Scientist: The target is a HAD family hydrolase from Halobacteriales: MTEYDGVFFDIGGVILDLTSVKDGHVDFLTRLAEQEGVENVETFIEEWRSTLGTYFRERNGTEYRRAKTGYQHAVDTAIGYELPEPKWMPAFEAASTTCLEPNPAAAETIRTLDRAGLYLGVISDIDTWEAESMLAQFDTADRFDHITTSEEVGRTKPDRAIFETAIEKAPIEPEQCLYVGDRYEHDMKGGSQIGLVTVAYGGSATEHADSAAVDHVIDDLGELCDLVGL

The starting minibinder is: GMTKGLRKAVLRVLYKVASVLERNPKASKEEIKKIKEEFWPKLIEAVEKFKAENGDDSDYEDALEEARKMLETTIEVMDIKKFR

Modelled complex:
């Protein structure tokens, strides 16, 4: 008898290996520097990263700020002129294709859970276009029943709104769904407040494993299959 | 490099770094420098303690260099993630 009928996933740090994002940003900006004739690539990268960091830090509470807007602003600032999206997005896409990697066992775990008939969802603080692109690249997009993003909702985790939107789409009670994340405040406390069964996968989530907001701890994503009885 | 057990010991310290950064999303460059200065000795201690307690024979200097890289990676990853 399985106690769980669904699994929700965070993308960043769960499905997606975040160290590959760092490599992707370097690759993107190296390509863009070559394309635009930028002489000091290291300074270009540092300015882009600094501008993007400031853009996100200016966020008001849990209000979502679109990443594409931040990428555009950071490109314009670092390069010193307005470079429209069609001029930089191909380099961004090429870098993503070259560099982004899923975490170990992520694609196989998602595939196994899907074949077992579980509901699969995404709850992530990300632009929808970016989530869709990553999941397609990892051959997992067609296995998710629904994807809920902060761009869609306008609010980030741990705001109830993103969790409530995701749960409303699912035909399953939240107490019958696992939610796997790596951040304590965003994922564990956020998911727990709405009745999701929380699974800590590294990060601050695992650091707070003794909290009432953390129901399970895993070291490897394949352990999700064990939790659901496979 | 590191053995699997030693890597887990180092990661437990790095999860604390992640938690600190998560609670201070507007941390300045200077505050991040202070966090690194606080946690580097704790990483050294974790490596030394694990090796002594478990008879781990991995190369000490290689293990410290890998731990240092993991600390820098943790900070960069948290910078990417906490702003979203």
């Amino acid at each position: 008898m399985t106690e769980y009928d669904g699994v929700f996933f965070d993308i960043g740090g769960v499905i997606l290996d975040l160290t590959s994002v760092k490599d992707g940003h370097v690759d993107f900006l190296t390509r863009l520097a070559e394309q635009e004739g930028v002489e000091n690539v290291e300074t270009f990268i540092e300015e882009w990263r600094s501008t993007l960091g400031t853009y996100f830090r200016e966020r008001n509470g849990t209000e979502y700020r679109r990443a594409k807007t931040g990428y555009q602003h950071a490109v314009d600032t670092a390069i010193g002129y307005e470079l429209p999206e069609p001029k930089w997005m191909p380099a961004f896409e090429a870098a993503s294709t070259t560099c982004l990697e899923p975490n170990p066992a992520a694609a196989e775990t998602i595939r196994t859970l899907d074949r077992a008939g579980l509901y699969l969802g995404v709850i992530s603080d990300i632009d929808t276009w970016e989530a869709e692109s990553m999941l397609a690249q990892f051959d997992t997009a067609d296995r998710f029943d629904h994807i809920t993003t902060s761009e869609e909702v306008g609010r980030t985790k741990p705001d109830r709104a993103i969790f409530e939107t995701a749960i409303e789409k699912a035909p399953i009670e939240p107490e019958q769904c696992l939610y796997v994340g790596d951040r304590y405040e965003h994922d564990m406390k956020g998911g727990s407040q709405i009745g999701l069964v929380t699974v800590a996968y590294g990060g601050s989530a695992t650091e707070h494993a003794d909290s009432a907001a953390v129901d399970h701890v895993i070291d490897d994503l394949g352990e999700l299959c064990d939790l659901v009885g496979l | 490099g590191m053995t699997k057990g030693l890597r887990k010991a180092v990661l437990r310290v790095l999860y604390k770094v992640a938690s600190v950064l998560e609670r201070n999303p507007k941390a300045s460059k200077e505050e991040i420098k202070k966090i690194k200065e606080e946690f580097w000795p704790k990483l050294i201690e974790a490596v030394e303690k694990f090796k002594a307690e478990n008879g781990d024979d991995s190369d000490y200097e290689d293990a410290l260099e890998e731990a240092r890289k993991m600390l820098e990676t943790t900070i960069e990853v948290m910078d990417i993630k906490k702003f979203r």

Colleague: Every structure, and every gain, loss or neutral effect, is computed rather than measured.

Scientist: Is the binder mutation S19R predicted to hurt binding?

Colleague: Yes, badly. S19, on helix 1, only grazes the target's S204, E207 and H208. With arginine there, no reliable complex emerges, so the site may lack room for a long side chain.

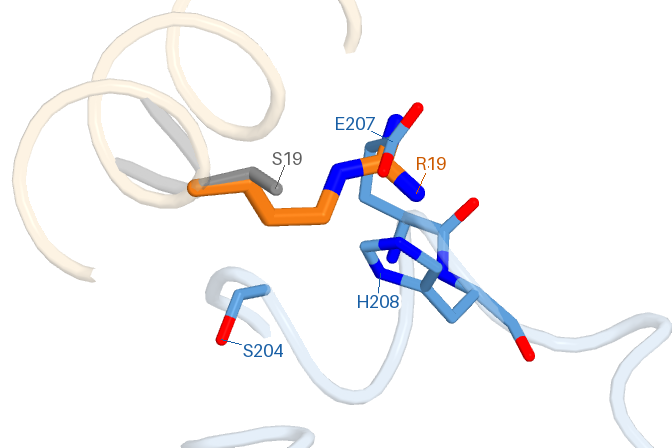
S19R overlaid on the earlier pose, with the old side chain gray, the new one orange, and target residues S204, E207 and H208 blue. Each close-up shows one of several predicted models, with close polar atoms joined by dashes; a bond that most other predictions lack is treated as absent in the text.

Scientist: How does Y15K alter recognition of the target?

Colleague: Predicted recognition worsens sharply. The tyrosine on helix 1 rests against the target's G202, G203, T206 and E207, while the lysine variant cannot be placed with confidence. Glycines leave the backbone exposed, and a flat ring probably covers it better than a flexible, charged chain.

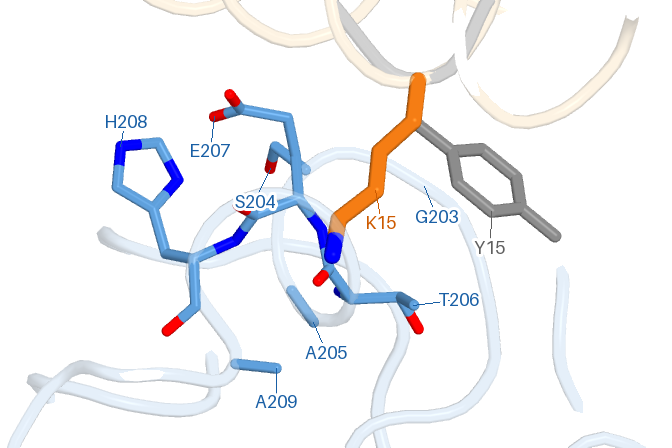
Y15K overlaid on the earlier pose, beside target residues G203 through A209.

Scientist: Is E76D/F83L/R84P a favourable change?

Colleague: No, it is predicted to be highly unfavourable. Originally, the binder's E76 forms a salt bridge with target K22, F83 lies against target G53, F56 and R57, and R84 bonds to target Y71 and E130. The variant has no dependable pose, and this round cannot apportion the blame.

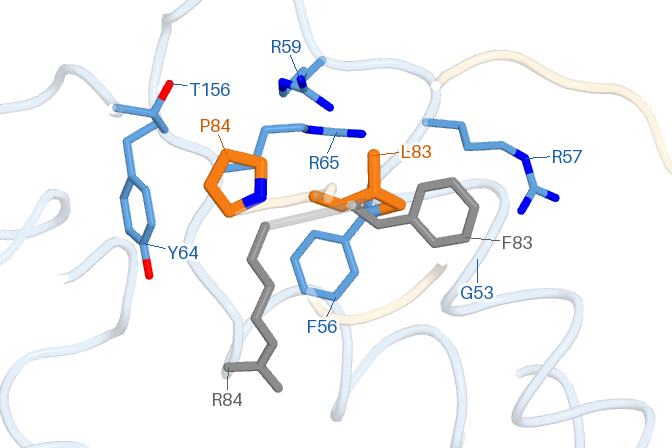
R84P and F83L, with target residues including G53, F56, R57 and R59.

Scientist: Would you classify F83Y as affinity-enhancing, affinity-reducing or neutral?

Colleague: Strongly affinity-reducing, by prediction. Tyrosine adds just a hydroxyl to the helix 3 ring that meets the target's G53, F56 and R57, yet the binding mode becomes uncertain. Perhaps that hydroxyl finds neither space nor a hydrogen-bond partner.

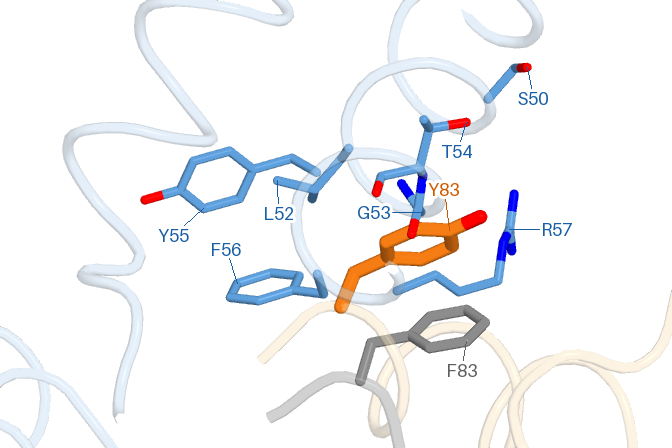
F83Y overlaid on the earlier pose, near target residues including G53, F56 and R57.

Scientist: Is F83E an improvement or a regression over the working design?

Colleague: A large regression in predicted binding, with no trustworthy pose. A carboxylate replaces the ring beside the target's F56. Together with the tyrosine result, this suggests a preference for a nonpolar group, despite the target's nearby R57 and R59.

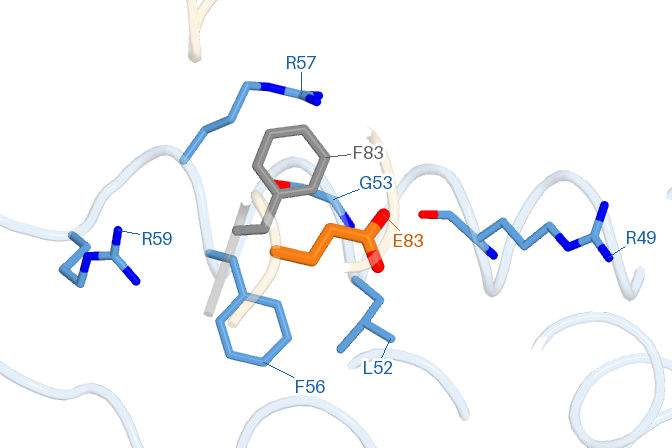
F83E overlaid on the earlier pose, near target residues including F56, R57 and R59.

Scientist: Is Y15Q a gain, a loss or neutral for binding?

Colleague: A large predicted loss, leaving the binder's placement unresolved. Glutamine is uncharged, so lysine's charge cannot be the whole story at this position. Both lack the ring that covers the target's G202 and G203, which is the likelier cause.

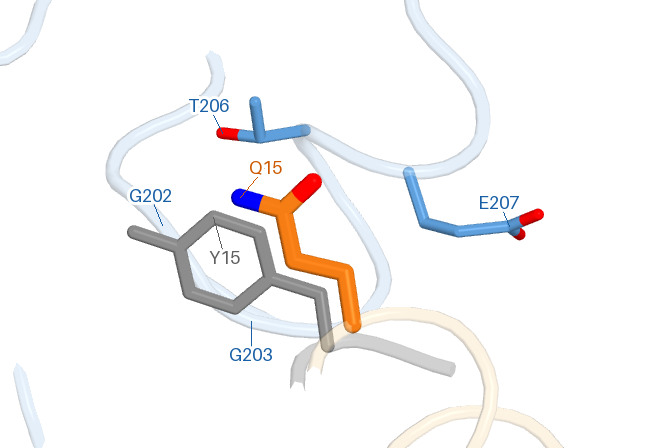
Y15Q with target residues G202, G203, T206 and E207.

Scientist: Does E22H hurt binding?

Colleague: Yes, predicted binding falls steeply. E22, on helix 1, leans on the target's R183 and hydrogen-bonds to its S204 and the backbone of its E185. Histidine yields no convincing complex, possibly because its ring cannot reproduce the bonds a carboxylate accepts.

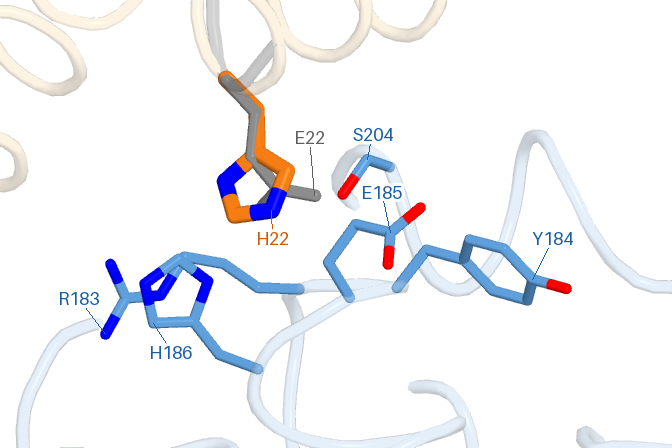
E22H overlaid on the earlier pose, with target residues R183 through H186 and S204.

Scientist: What does E22T do to recognition?

Colleague: Modelled recognition is far worse, again without a reliable pose. Threonine can hydrogen-bond, but it is probably too short to span the gap to the target's E185 and S204. Like histidine, it also gives up the negative charge.

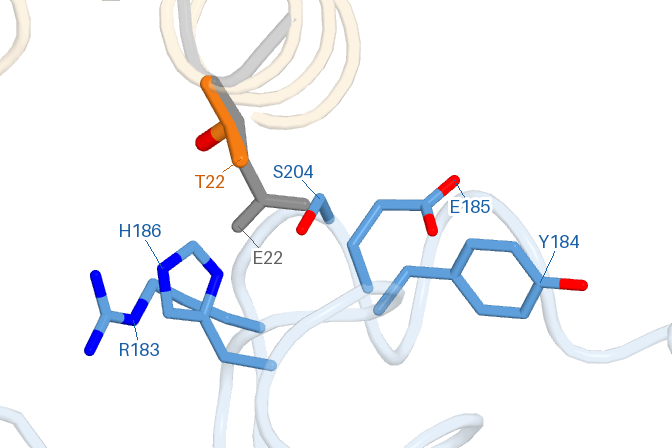
E22T overlaid on the earlier pose, with target residues R183 through H186 and S204.

Scientist: Is E76D favourable on its own?

Colleague: It is predicted to be neutral, so the starting sequence remains the working design. The shorter acid on helix 3 loses its packing against the target's K22, but keeps that salt bridge and adds one to target R49. The binder's S19 also settles against target E207. Either acid seems adequate, which shifts suspicion in the earlier triple mutant toward F83L and R84P.

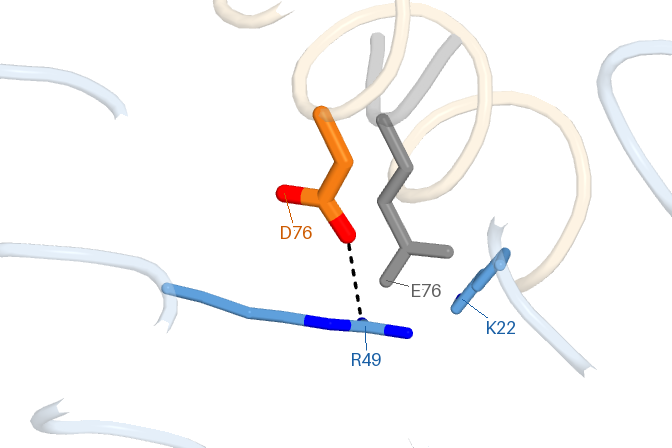
E76D with target residues K22 and R49.

Scientist: How would you classify A18E for affinity?

Colleague: Affinity-enhancing in the prediction, and it joins the working design. Alanine on helix 1 only brushes the target's S204, and glutamate only brushes its G203 and S204. Such faint contacts don't explain the gain.

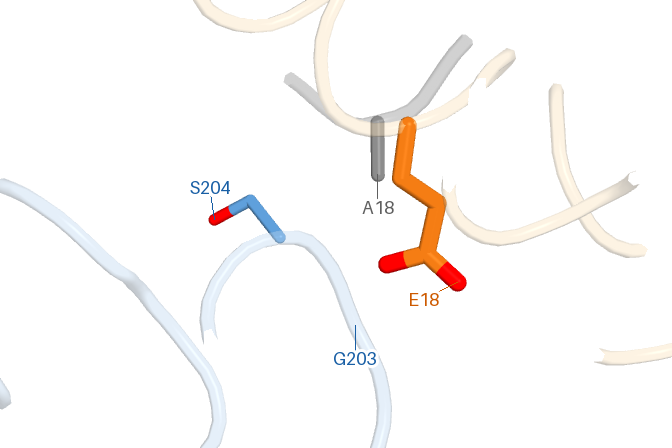
A18E with target residues G203 and S204.

Scientist: Is adding R84P an improvement or a regression?

Colleague: A predicted regression, so it is dropped. The binder's terminal arginine hydrogen-bonds to target Y71 and forms a salt bridge with target E130; proline instead sits against target F56, R59 and D125. Elsewhere, binder I80 gains contact with target H25 and binder K81 pairs with target D10, while binder K8 loses its bridge to target D219. Proline's rigid backbone and missing amide hydrogen may suit this loop poorly.

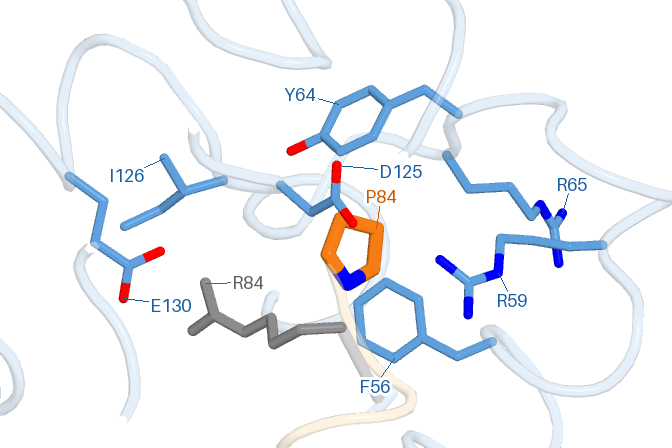
R84P with target residues including F56, R59, D125 and E130.

Scientist: Would you label S19Q a gain, a loss or neutral?

Colleague: A large computed loss, with no credible docked arrangement. Glutamine, like arginine, is much longer than serine. Their shared outcome suggests that serine's light contact with the target's S204, E207 and H208 reflects a gap that only a small residue fits.

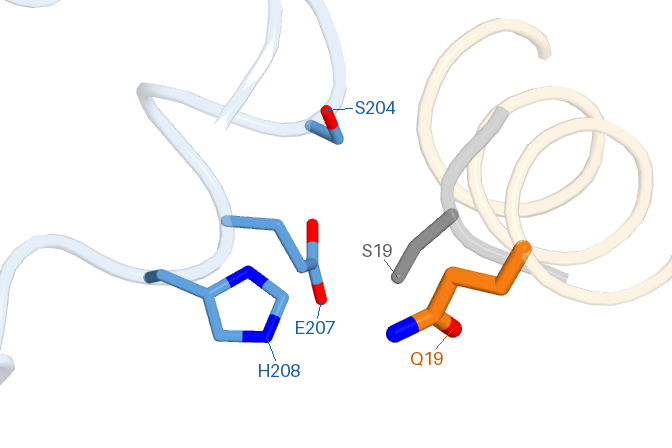
S19Q with target residues S204, E207 and H208.

Scientist: Does Y15H hurt binding?

Colleague: Yes, it is expected to weaken binding, so tyrosine stays. Histidine still covers the target's G202 and G203 but loses its T206 and E207. New contacts from binder S19, E22 and I80 to target S204, Y184 and H25, respectively, don't compensate. The setback is milder than with lysine or glutamine, consistent with a ring being useful and a larger one more so, though those rounds lack A18E.

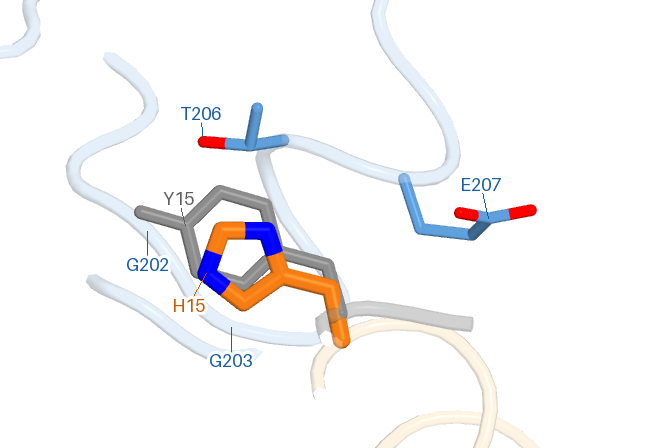
Y15H with target residues G202, G203, T206 and E207.

Scientist: How does G5D/K29E/K33E alter recognition?

Colleague: Predicted recognition improves, and all three mutations are carried forward. Position 5 on helix 1 and positions 29 and 33 on helix 2 make no lasting target contact before or after. Elsewhere, binder E22 gains a hydrogen bond to the backbone of target Y184 and contact with target H186, while binder K8 loses its bridge to target D219. The binder becomes more negative, but the contacts offer no direct explanation, and no single mutation can take the credit.

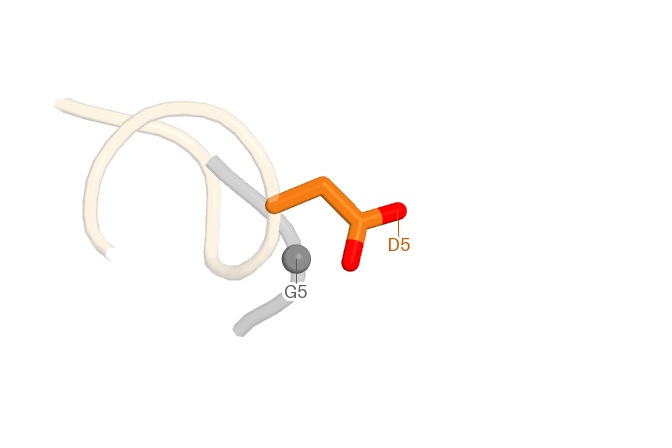
G5D, with no target residue near enough to be drawn.

Scientist: Is R84I a favourable change?

Colleague: Yes, it is predicted to be highly favourable, and it is kept. Arginine's bonds to the target's Y71, E130 and R183 disappear. Isoleucine nestles against the target's L18 and M134, and its backbone hydrogen-bonds to the backbones of target G12 and D125. Next door, binder F83 gains contact with target H25, A67 and Y71. Proline and isoleucine both give up the salt bridge, so the difference plausibly lies in combining hydrophobic packing with a backbone free to form those bonds.

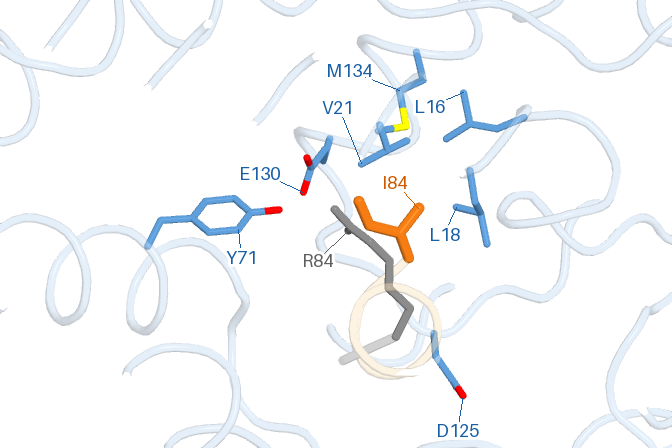
R84I with target residues including L18, Y71, D125, E130 and M134.

Scientist: Which design is best overall?

Colleague: The one carrying G5D/A18E/K29E/K33E/R84I. Its interface is modelled with confidence, and it is predicted to bind far better than the start.

Its sequence is: GMTKDLRKAVLRVLYKVESVLERNPKASEEEIEKIKEEFWPKLIEAVEKFKAENGDDSDYEDALEEARKMLETTIEVMDIKKFI

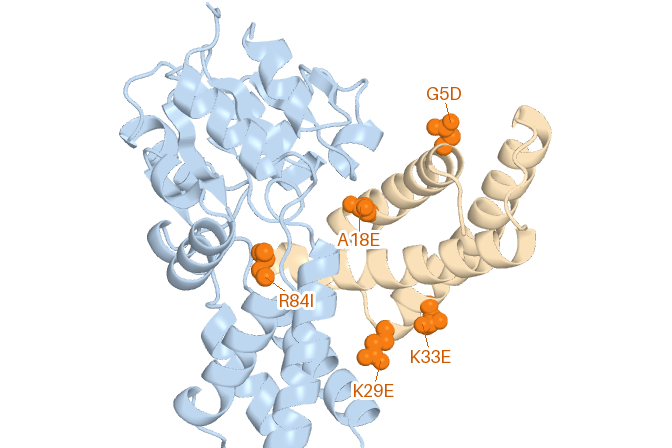
The final complex, with the target pale blue, the binder pale orange, and side chains that differ from the start as orange spheres.

Scientist: What does this target want from a binder?

Colleague: On the binder's helix 1, the predictions favour tyrosine at 15 over the target's G202 and G203, a small serine at 19, and glutamate at 22 bonding to the target's backbone from Y184 to H186. At the binder's other end, they favour phenylalanine at 83, hydrophobic isoleucine at 84, and either acid at 76, facing target K22 and R49. Binder T73, V77 and I80 add packing, and K81 pairs with target D182, though no round tests them.

The predictions also favour glutamate at binder position 18 and, as a group, acids at 5, 29 and 33, for unclear reasons. They argue against long side chains at 19, shrinking or removing the ring at 15, losing the carboxylate at 22, polar groups at 83, and proline at 84.